User: The target is a bacterial type II toxin-antitoxin system toxin of the death-on-curing family.

Target sequence: MTSWRWLSEKFILAVHDEHIAVHGGSEGIRDPGLLSSALARPQNLLAYSSPNIFDLAAAYAFGIIRNHPFVDGNKRTSFLAAYVFLDVNEWELIAPETEE

Starting minibinder: SNPERRRAVFVFFEDENGEPKEHGHVQIRERDGRINVEIEGLGERLEYTFPADSEKAREFERLLQEFVRRLRNREGTAREIWRDFVRKVKELFQ

A model of the two together, with the target as the first chain:
Amino acid sequence: MTSWRWLSEKFILAVHDEHIAVHGGSEGIRDPGLLSSALARPQNLLAYSSPNIFDLAAAYAFGIIRNHPFVDGNKRTSFLAAYVFLDVNEWELIAPETEE
Amino acid sequence: SNPERRRAVFVFFEDENGEPKEHGHVQIRERDGRINVEIEGLGERLEYTFPADSEKAREFERLLQEFVRRLRNREGTAREIWRDFVRKVKELFQ
Repeated sequence: MTSWRWLSEKFILAVHDEHIAVHGGSEGIRDPGLLSSALARPQNLLAYSSPNIFDLAAAYAFGIIRNHPFVDGNKRTSFLAAYVFLDVNEWELIAPETEE
Repeated sequence: SNPERRRAVFVFFEDENGEPKEHGHVQIRERDGRINVEIEGLGERLEYTFPADSEKAREFERLLQEFVRRLRNREGTAREIWRDFVRKVKELFQ
């Protein structure tokens, strides 16, 4: 049985805080319950289907985008969550260099 | 034994409002002189296996680098760039 390294809420908050500190925008969580719900989506997907790791990474991103838990930076944080999930699970990402 | 080298390109496809709605990926696994490529997204699911030291591998790597470059430089929508990449890969392994 495959065991994935899941992202903690504390880690996602740190990622978001760093993004806001570096790139600007309004700090804060609009709704902590919506963040918790978004971050539960990948494990729920695993419980009810046979997702590959990329489906799980996307589930992080789609959860954050859909639930919009932060005041600002939801789109960037959603992408970062997906990318960090793949990285901590030992995939070498060939990422297009993008500004933002 | 040699550990498997795992590389990937992960792409979001946005709707008309700029929100990610779908995703695609290219996963490249290399082990023991063989490369396995899986491509999934926008209704495509492809898998190819070929020797790492081969013309197919060199041609695939060229297509992959072009794909990444076009995404980085925004040389079209992600959907357009993805579809062109998939078409070229299918032609390579035809």

All structures and binding effects here are computed rather than measured, reflecting how a structure prediction model judges each interface.

Round 1 mutates the binder with Arg5Asn, Arg6Met, His23Tyr and Ile28Leu. Arg5 forms a salt bridge with target Glu92, Arg6 lies against target Trp91, His23 meets target Asp55 and Ala58, and Ile28 is peripheral. What happens?

Reply: Predicted binding is weaker, so the start remains the baseline. Met6 preserves the old contacts, and Tyr23 keeps a hydrogen bond to target Asp55 while reaching Phe62. Asn5 loses the salt bridge, which may be the cost.

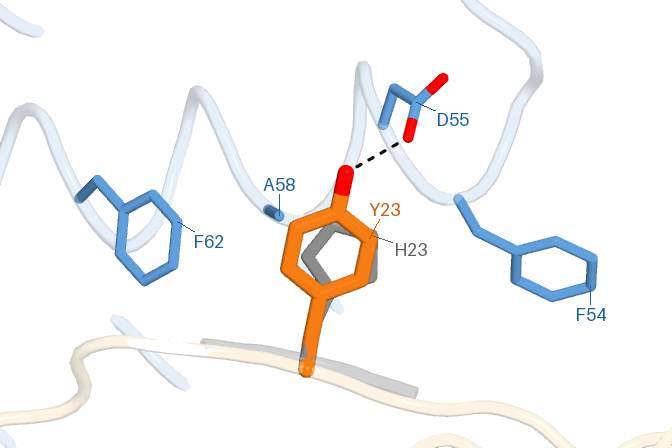
His23Tyr near target Asp55, Ala58 and Phe62, with the old side chain gray, the new orange and target residues blue. These views use one predicted model apiece and draw its polar contacts as dashes; only those that persist from model to model count as bonds in the text.

User: Round 2 pairs His23Tyr, in the binder's second strand, with Arg72Leu in its helix, where arginine touches target Pro96 and Glu97.

Reply: This scores above the start, and both mutations enter the baseline. Tyr23 again bonds to target Asp55 and reaches Phe62, while Leu72 retains only Pro96. The larger ring plausibly fills its site better, though either mutation could be responsible.

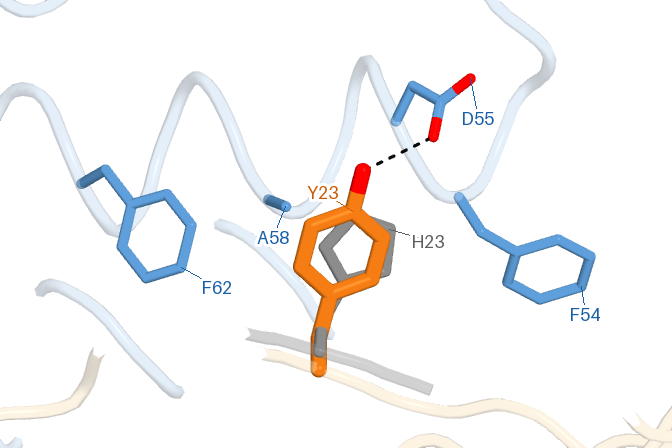
His23Tyr beside target Asp55, Ala58 and Phe62.

User: Round 3 tries Arg7Leu, Glu14Tyr, Lys21Met and Arg29Ala. On the target, Arg7 touches Glu92 and Ile94, Glu14 pairs with Lys75, Lys21 grazes Phe62, and Arg29 meets Trp91.

Reply: The predicted effect is strongly negative. Leu7 keeps its neighbors, but Met21 and Ala29 lose theirs, and Tyr14 rests against target Lys75 and Thr98 without a salt bridge. Losing that charge pair and the tryptophan contact probably contributes.

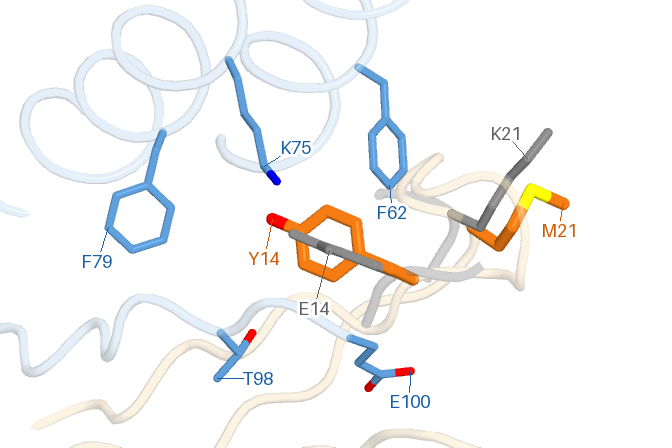
Glu14Tyr and Lys21Met with target Phe62, Lys75 and Thr98.

User: What about Glu14Lys, Glu19Arg, Tyr23Phe and Leu72Gly in round 4? Glu14 and Tyr23 bond to target Lys75 and Asp55, Glu19 brushes target Ile65, and Leu72 covers target Pro96.

Reply: The design is less likely to bind, by the model. Lys14 puts a positive charge beside target Lys75, and Phe23 still fits but lacks the hydroxyl for Asp55. Arg19 and Gly72 offer little contact. Repulsion and the missing hydrogen bond are both suspects.

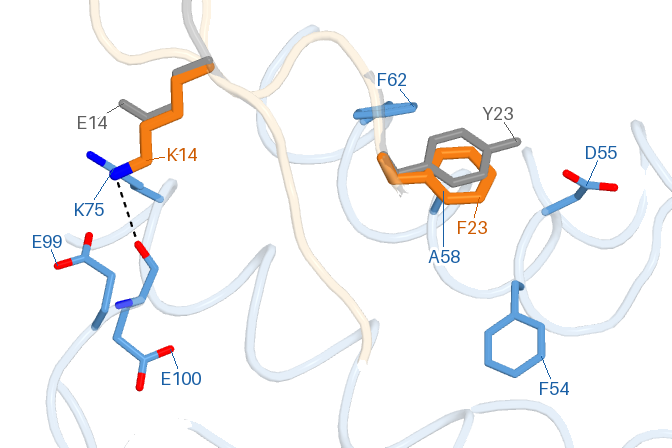
Tyr23Phe and Glu14Lys near target Asp55, Phe62 and Lys75.

User: Round 5 brings Lys21Pro and Gln65Glu. Lys21 only skims target Phe62, and binder Gln65 has no stable partner on the target.

Reply: It scores far below the baseline. Neither new residue engages the target, and binder Tyr23 loses target Phe62. Proline lacks a backbone NH, so it may distort the second strand.

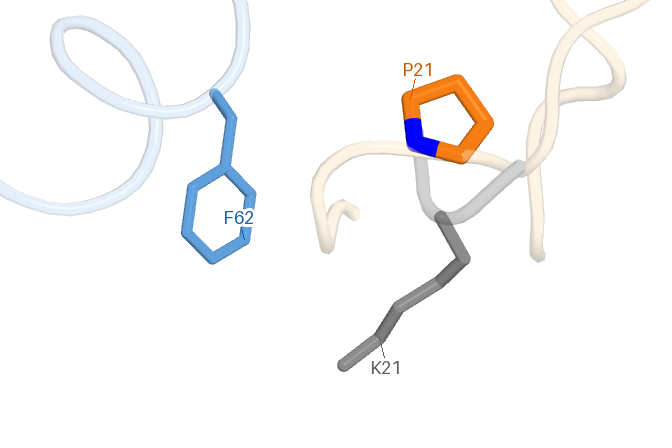
Lys21Pro near target Phe62.

User: In round 6, Glu14Arg replaces the partner of target Lys75, and Ile28Val shortens a residue lightly touching target Trp91 and Ile94.

Reply: Predicted binding is weaker. Arg14 finds a salt bridge with target Glu100 but sits close to Lys75, and Val28 only grazes Trp91. The new pairing apparently fails to compensate.

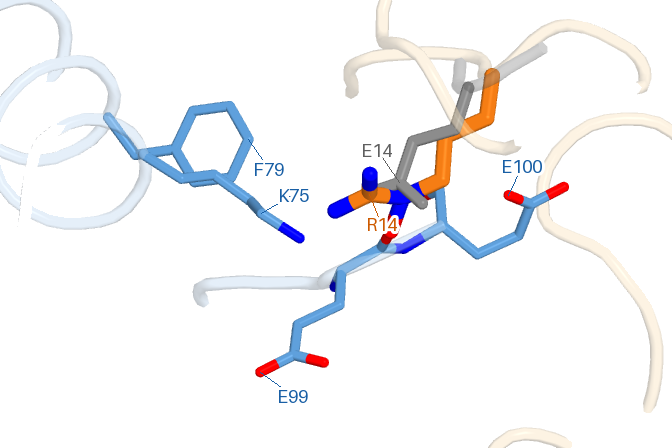
Glu14Arg with target Lys75 and Glu100.

User: Round 7 combines Arg7Val and Phe10Ile in the binder's first strand. Arg7 lies along target Glu92 and Ile94, and Phe10 sits among target Phe54, Ala58, Tyr83 and Leu86.

Reply: The model makes binding much less likely. Val7 keeps its contacts, but Ile10 loses target Phe54 and Ala58. A shorter, branched side chain probably underfills this hydrophobic pocket.

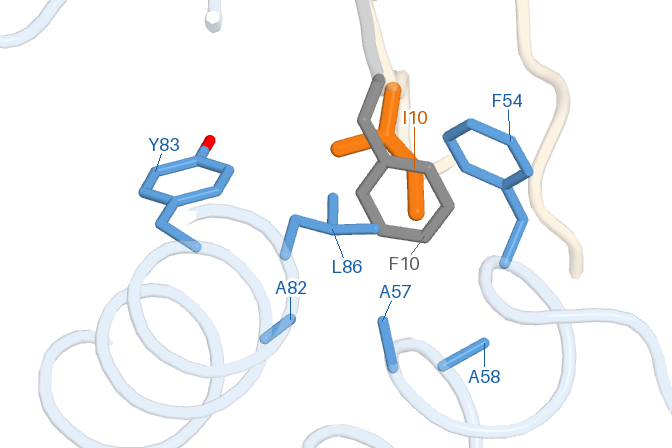
Phe10Ile among target Phe54, Ala58, Tyr83 and Leu86.

User: Round 8 tests Arg7Tyr with Ala8Thr. Beside Arg7, Ala8 nestles against target Phe54 and Trp91 and makes backbone hydrogen bonds with target Glu92 and Ile94.

Reply: Predicted binding is far weaker, and the model cannot place the binder reliably. With no trustworthy contacts to read, crowding of the strand pairing by threonine is only a guess.

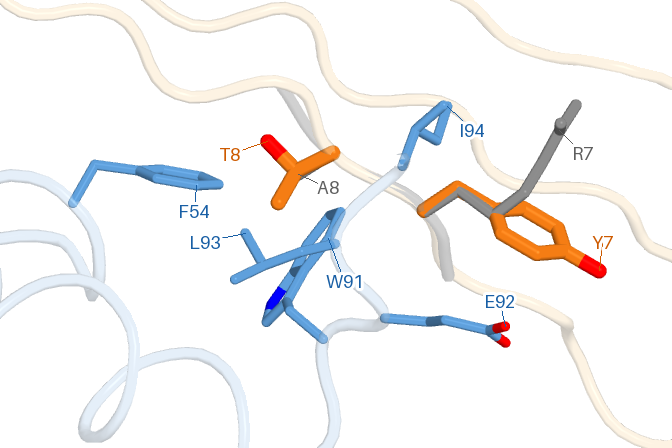
Ala8Thr and Arg7Tyr near target Phe54, Trp91 and Ile94.

User: Round 9 has Arg6Leu, Phe10Tyr, Arg29His and Gln65Tyr. Both arginines touch target Trp91, Phe10 fills its pocket, and Gln65 makes no lasting contact.

Reply: The predicted effect is large and negative. Leu6 keeps target Trp91, His29 loses it, and Tyr65 adds nothing. Tyr10 hydrogen-bonds to the target backbone at Phe54 and Ala58, but burying a hydroxyl may cost more than it returns.

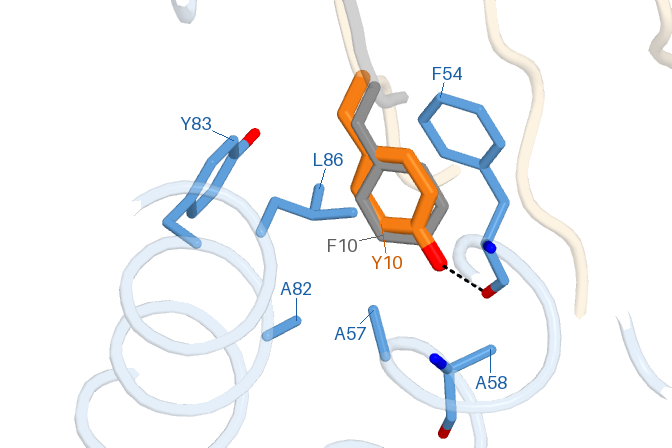
Phe10Tyr with target Phe54, Ala58 and Tyr83.

User: And round 10, with Arg6Trp, Arg7Trp, Ala8Val and Arg69Gln? The first three run along target Trp91 to Ile94, while Arg69 has no steady partner there.

Reply: This falls far below the baseline, with no dependable binding position predicted. Extra bulk may obstruct the strand pairing. Both designs that enlarge Ala8 end this way, though both also put an aromatic ring at binder position 7.

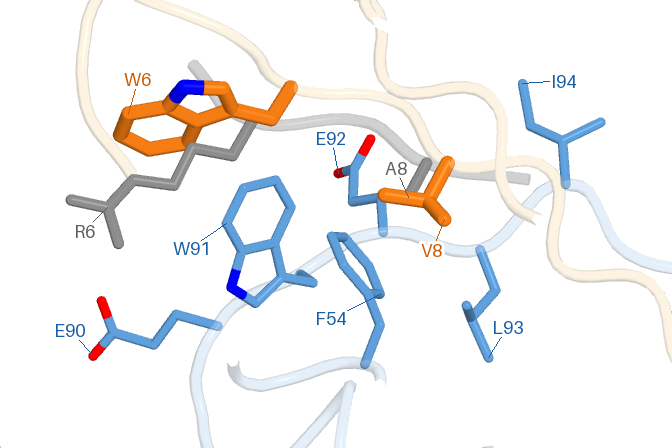
Ala8Val and Arg6Trp near target Phe54, Trp91 and Glu92.

User: Round 11 makes Phe10Met in the pocket and Val68Leu in the helix, where valine touches target Ile94, Ala95 and Pro96.

Reply: Predicted binding is essentially unchanged, and the baseline stays. Met10 trades target Tyr83 for Ala57, Leu68 keeps the same neighbors, and binder Gln65 gains a hydrogen bond to target Glu97's backbone. Flexible, nonpolar methionine seems a workable filler here.

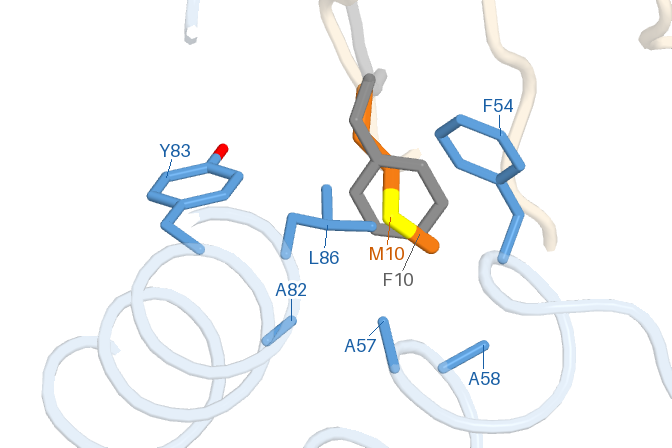
Phe10Met among target Phe54, Ala57, Ala58 and Leu86.

User: Round 12 introduces Lys21Val, His25Tyr, Leu72Glu and Asn73Arg. Lys21 brushes target Phe62, His25 rests on target Phe54, Leu72 meets target Pro96, and Asn73 has no regular contact.

Reply: Predicted binding is stronger, and all four join the baseline. Tyr25 keeps target Phe54 and adds a hydrogen bond to Asn52, while the other three positions contact much what they did. Binder Phe12 shifts from target Ala58 to Tyr83. The new bond is an appealing explanation, but no variant isolates it.

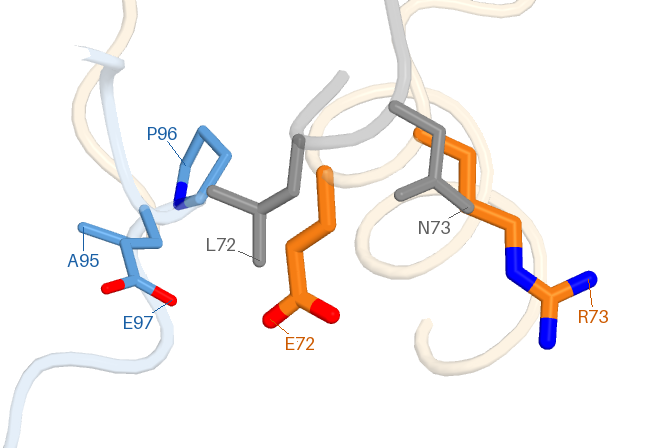
Leu72Glu and Asn73Arg near target Pro96 and Glu97.

User: Round 13 applies Arg5Ile, Arg7Glu, Phe12Tyr and Leu64Val. Both arginines meet target Glu92, Leu64 grazes target Ile94, and Phe12 sits among target Ala61, Phe62, Phe79, Ala82 and Tyr83.

Reply: It scores well below the new baseline. Ile5 and Val64 lose contact, and Glu7 brings like charge beside target Glu92. Tyr12 bonds to target Ser78's backbone but gives up Ala82 and Tyr83, suggesting that a hydroxyl suits this pocket poorly.

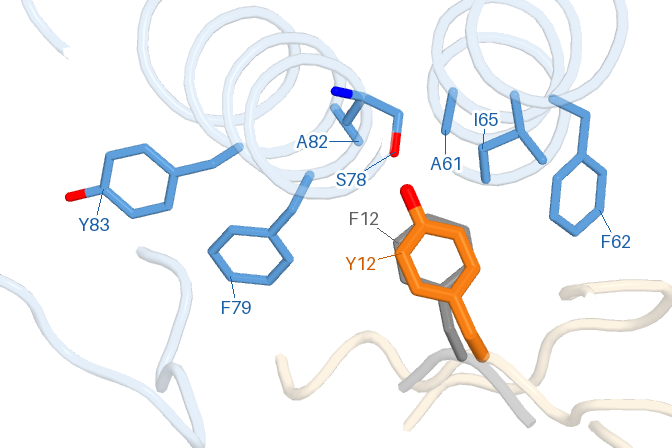
Phe12Tyr with target Phe62, Ser78 and Phe79.

User: Round 14 changes only those arginines beside target Glu92, with Arg5Gln and Arg7Glu.

Reply: The predicted effect is negative, though milder than in round 13. Gln5 forms no salt bridge, and Glu7 again faces target Glu92. That acidic spot seems to prefer positive neighbors.

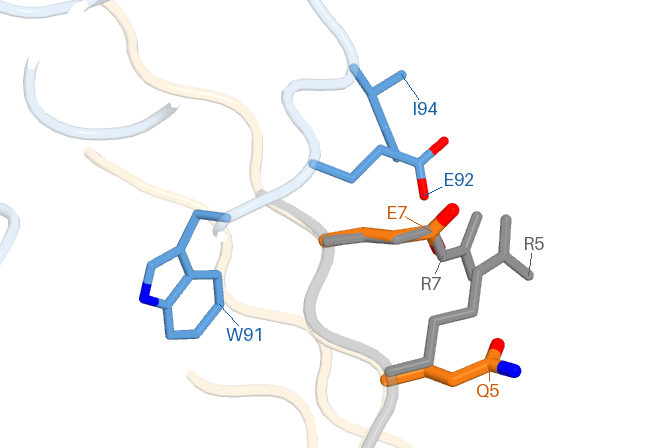
Arg7Glu and Arg5Gln near target Glu92 and Ile94.

User: Round 15 uses Glu14Lys, Pro20Gln, Glu22Arg and Leu64Ala. Glu14 pairs with target Lys75, Pro20 lies against target Ile65 and Phe79, and the others skim target Phe62 and Ile94, respectively.

Reply: Binding becomes much less likely, by the model. None of the new residues holds a contact, and binder Gly18 loses its backbone hydrogen bond to target Lys75. The loop seems to pull away without its charge pair and rigid proline.

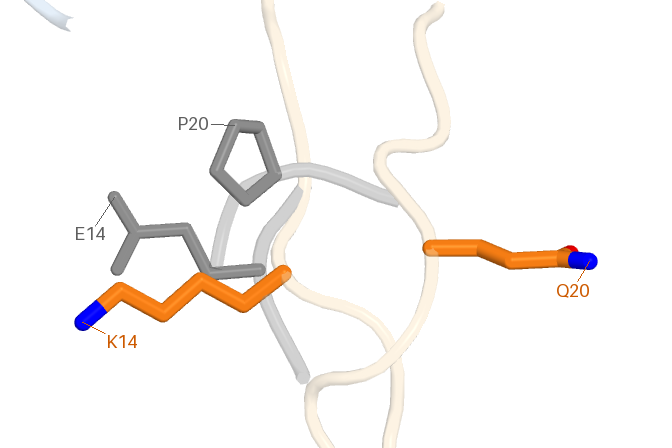
Pro20Gln and Glu14Lys, with the old binder overlaid on the new pose and no target residue near enough to draw.

User: How does round 16 go, with Phe10Pro, Phe12Met, Glu16Asp and Leu42Asn? The phenylalanines fill the pockets between target helices, while the two loop residues have no consistent target contact.

Reply: Predicted binding is much weaker. Pro10 retains only target Leu86, Met12 only Phe62 and Phe79, and binder Tyr23 loses target Asp55. The loop positions still add nothing. Underfilled pockets and a proline-disrupted strand are likely causes.

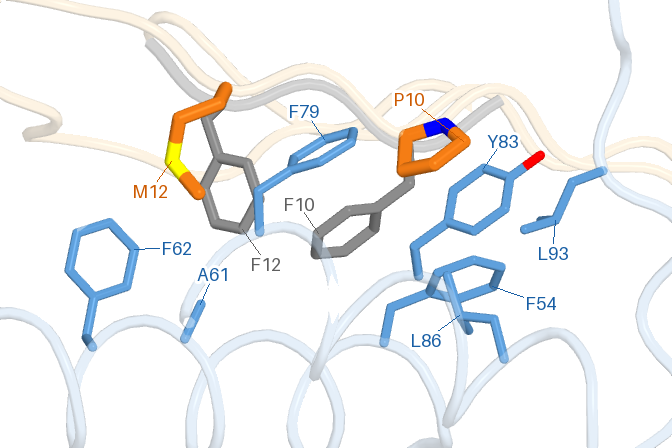
Phe10Pro and Phe12Met with target Phe62, Phe79 and Leu86.

User: Round 17 combines Arg6Lys, Phe10Met, Phe12Pro and Glu72Arg. Besides the two pocket residues, Arg6 touches target Trp91 and Glu72 touches target Pro96.

Reply: The result is far below the baseline. Lys6 and Arg72 keep those partners, but Pro12 leaves its pocket, Met10 shifts, and binder Tyr23 loses target Asp55. Since methionine was tolerated in round 11, proline is the stronger suspect.

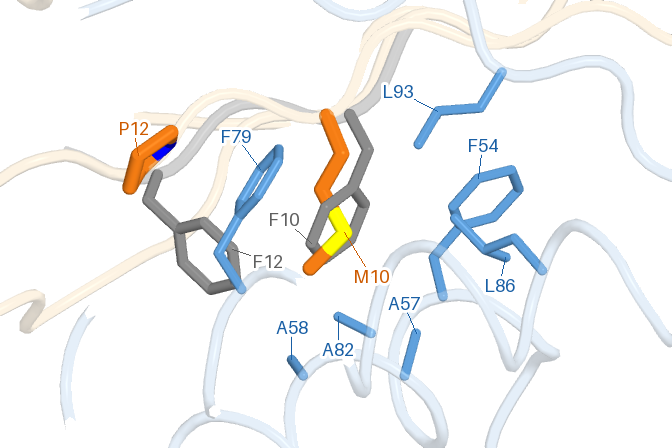
Phe10Met and Phe12Pro near target Ala58, Phe79 and Ala82.

User: Round 18 tries Phe12Met, Glu19Gln, Pro20Phe and Ile28Phe. Phe12 and Pro20 flank target Phe79, Glu19 brushes target Ile65, and Ile28 grazes target Trp91.

Reply: The predicted effect is sharply negative. Phe20 adds target Lys75, Phe28 gains Ile94, and Gln19 stays marginal. However, Met12 loses target Ala82 and Tyr83, and binder Arg5 loses its salt bridge. The added rings apparently cannot offset those losses and may disturb the binder's shape.

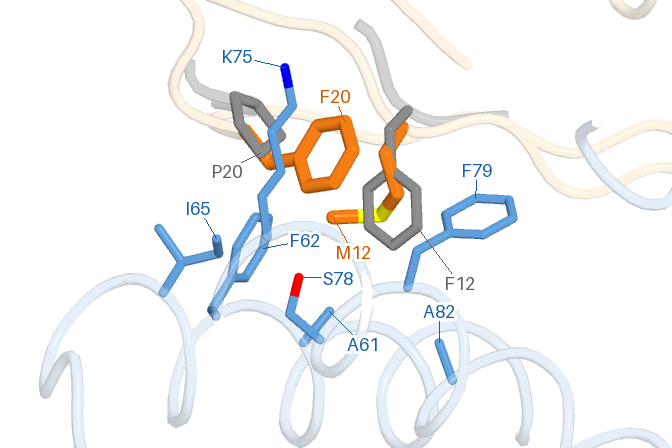
Phe12Met and Pro20Phe with target Ile65, Lys75 and Phe79.

User: Which design is best overall?

Reply: The round 12 design, which scores above the start and has a confidently predicted interface. It carries Lys21Val, His23Tyr, His25Tyr, Arg72Glu and Asn73Arg.

Final sequence: SNPERRRAVFVFFEDENGEPVEYGYVQIRERDGRINVEIEGLGERLEYTFPADSEKAREFERLLQEFVRRLERREGTAREIWRDFVRKVKELFQ

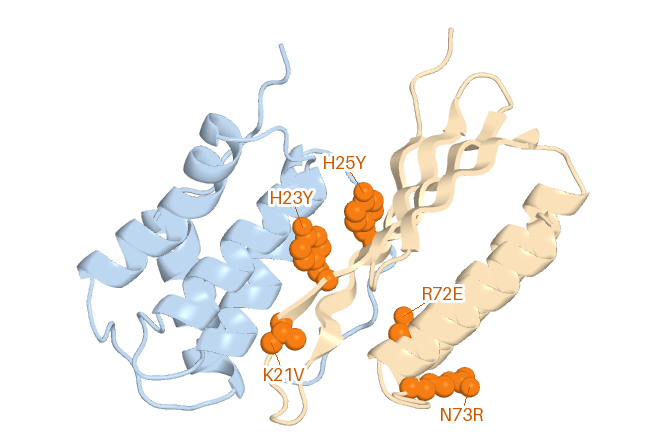
The final complex, with the target pale blue, the binder pale orange and side chains that differ from the start as orange spheres.

User: What does this target want from a binder?

Reply: The predictions favor a strand paired with target Glu92 to Ile94, with small Ala8 against target Phe54 and Trp91. Binder positions 10 and 12 need large nonpolar side chains: phenylalanine at both, or possibly methionine at 10.

Around that core, they favor binder Arg5 and Arg7 near target Glu92, Glu14 opposite target Lys75, and Pro20 against target Ile65 and Phe79. Tyrosines at binder positions 23 and 25 combine ring contacts with hydrogen bonds to target Asp55 and Asn52. Position 72 looks more permissive.

They disfavor strand prolines, bulk at binder position 8, hydroxyls in the hydrophobic pockets, and like charges beside target Lys75 or Glu92. Because every round combines mutations, each preference remains an inference.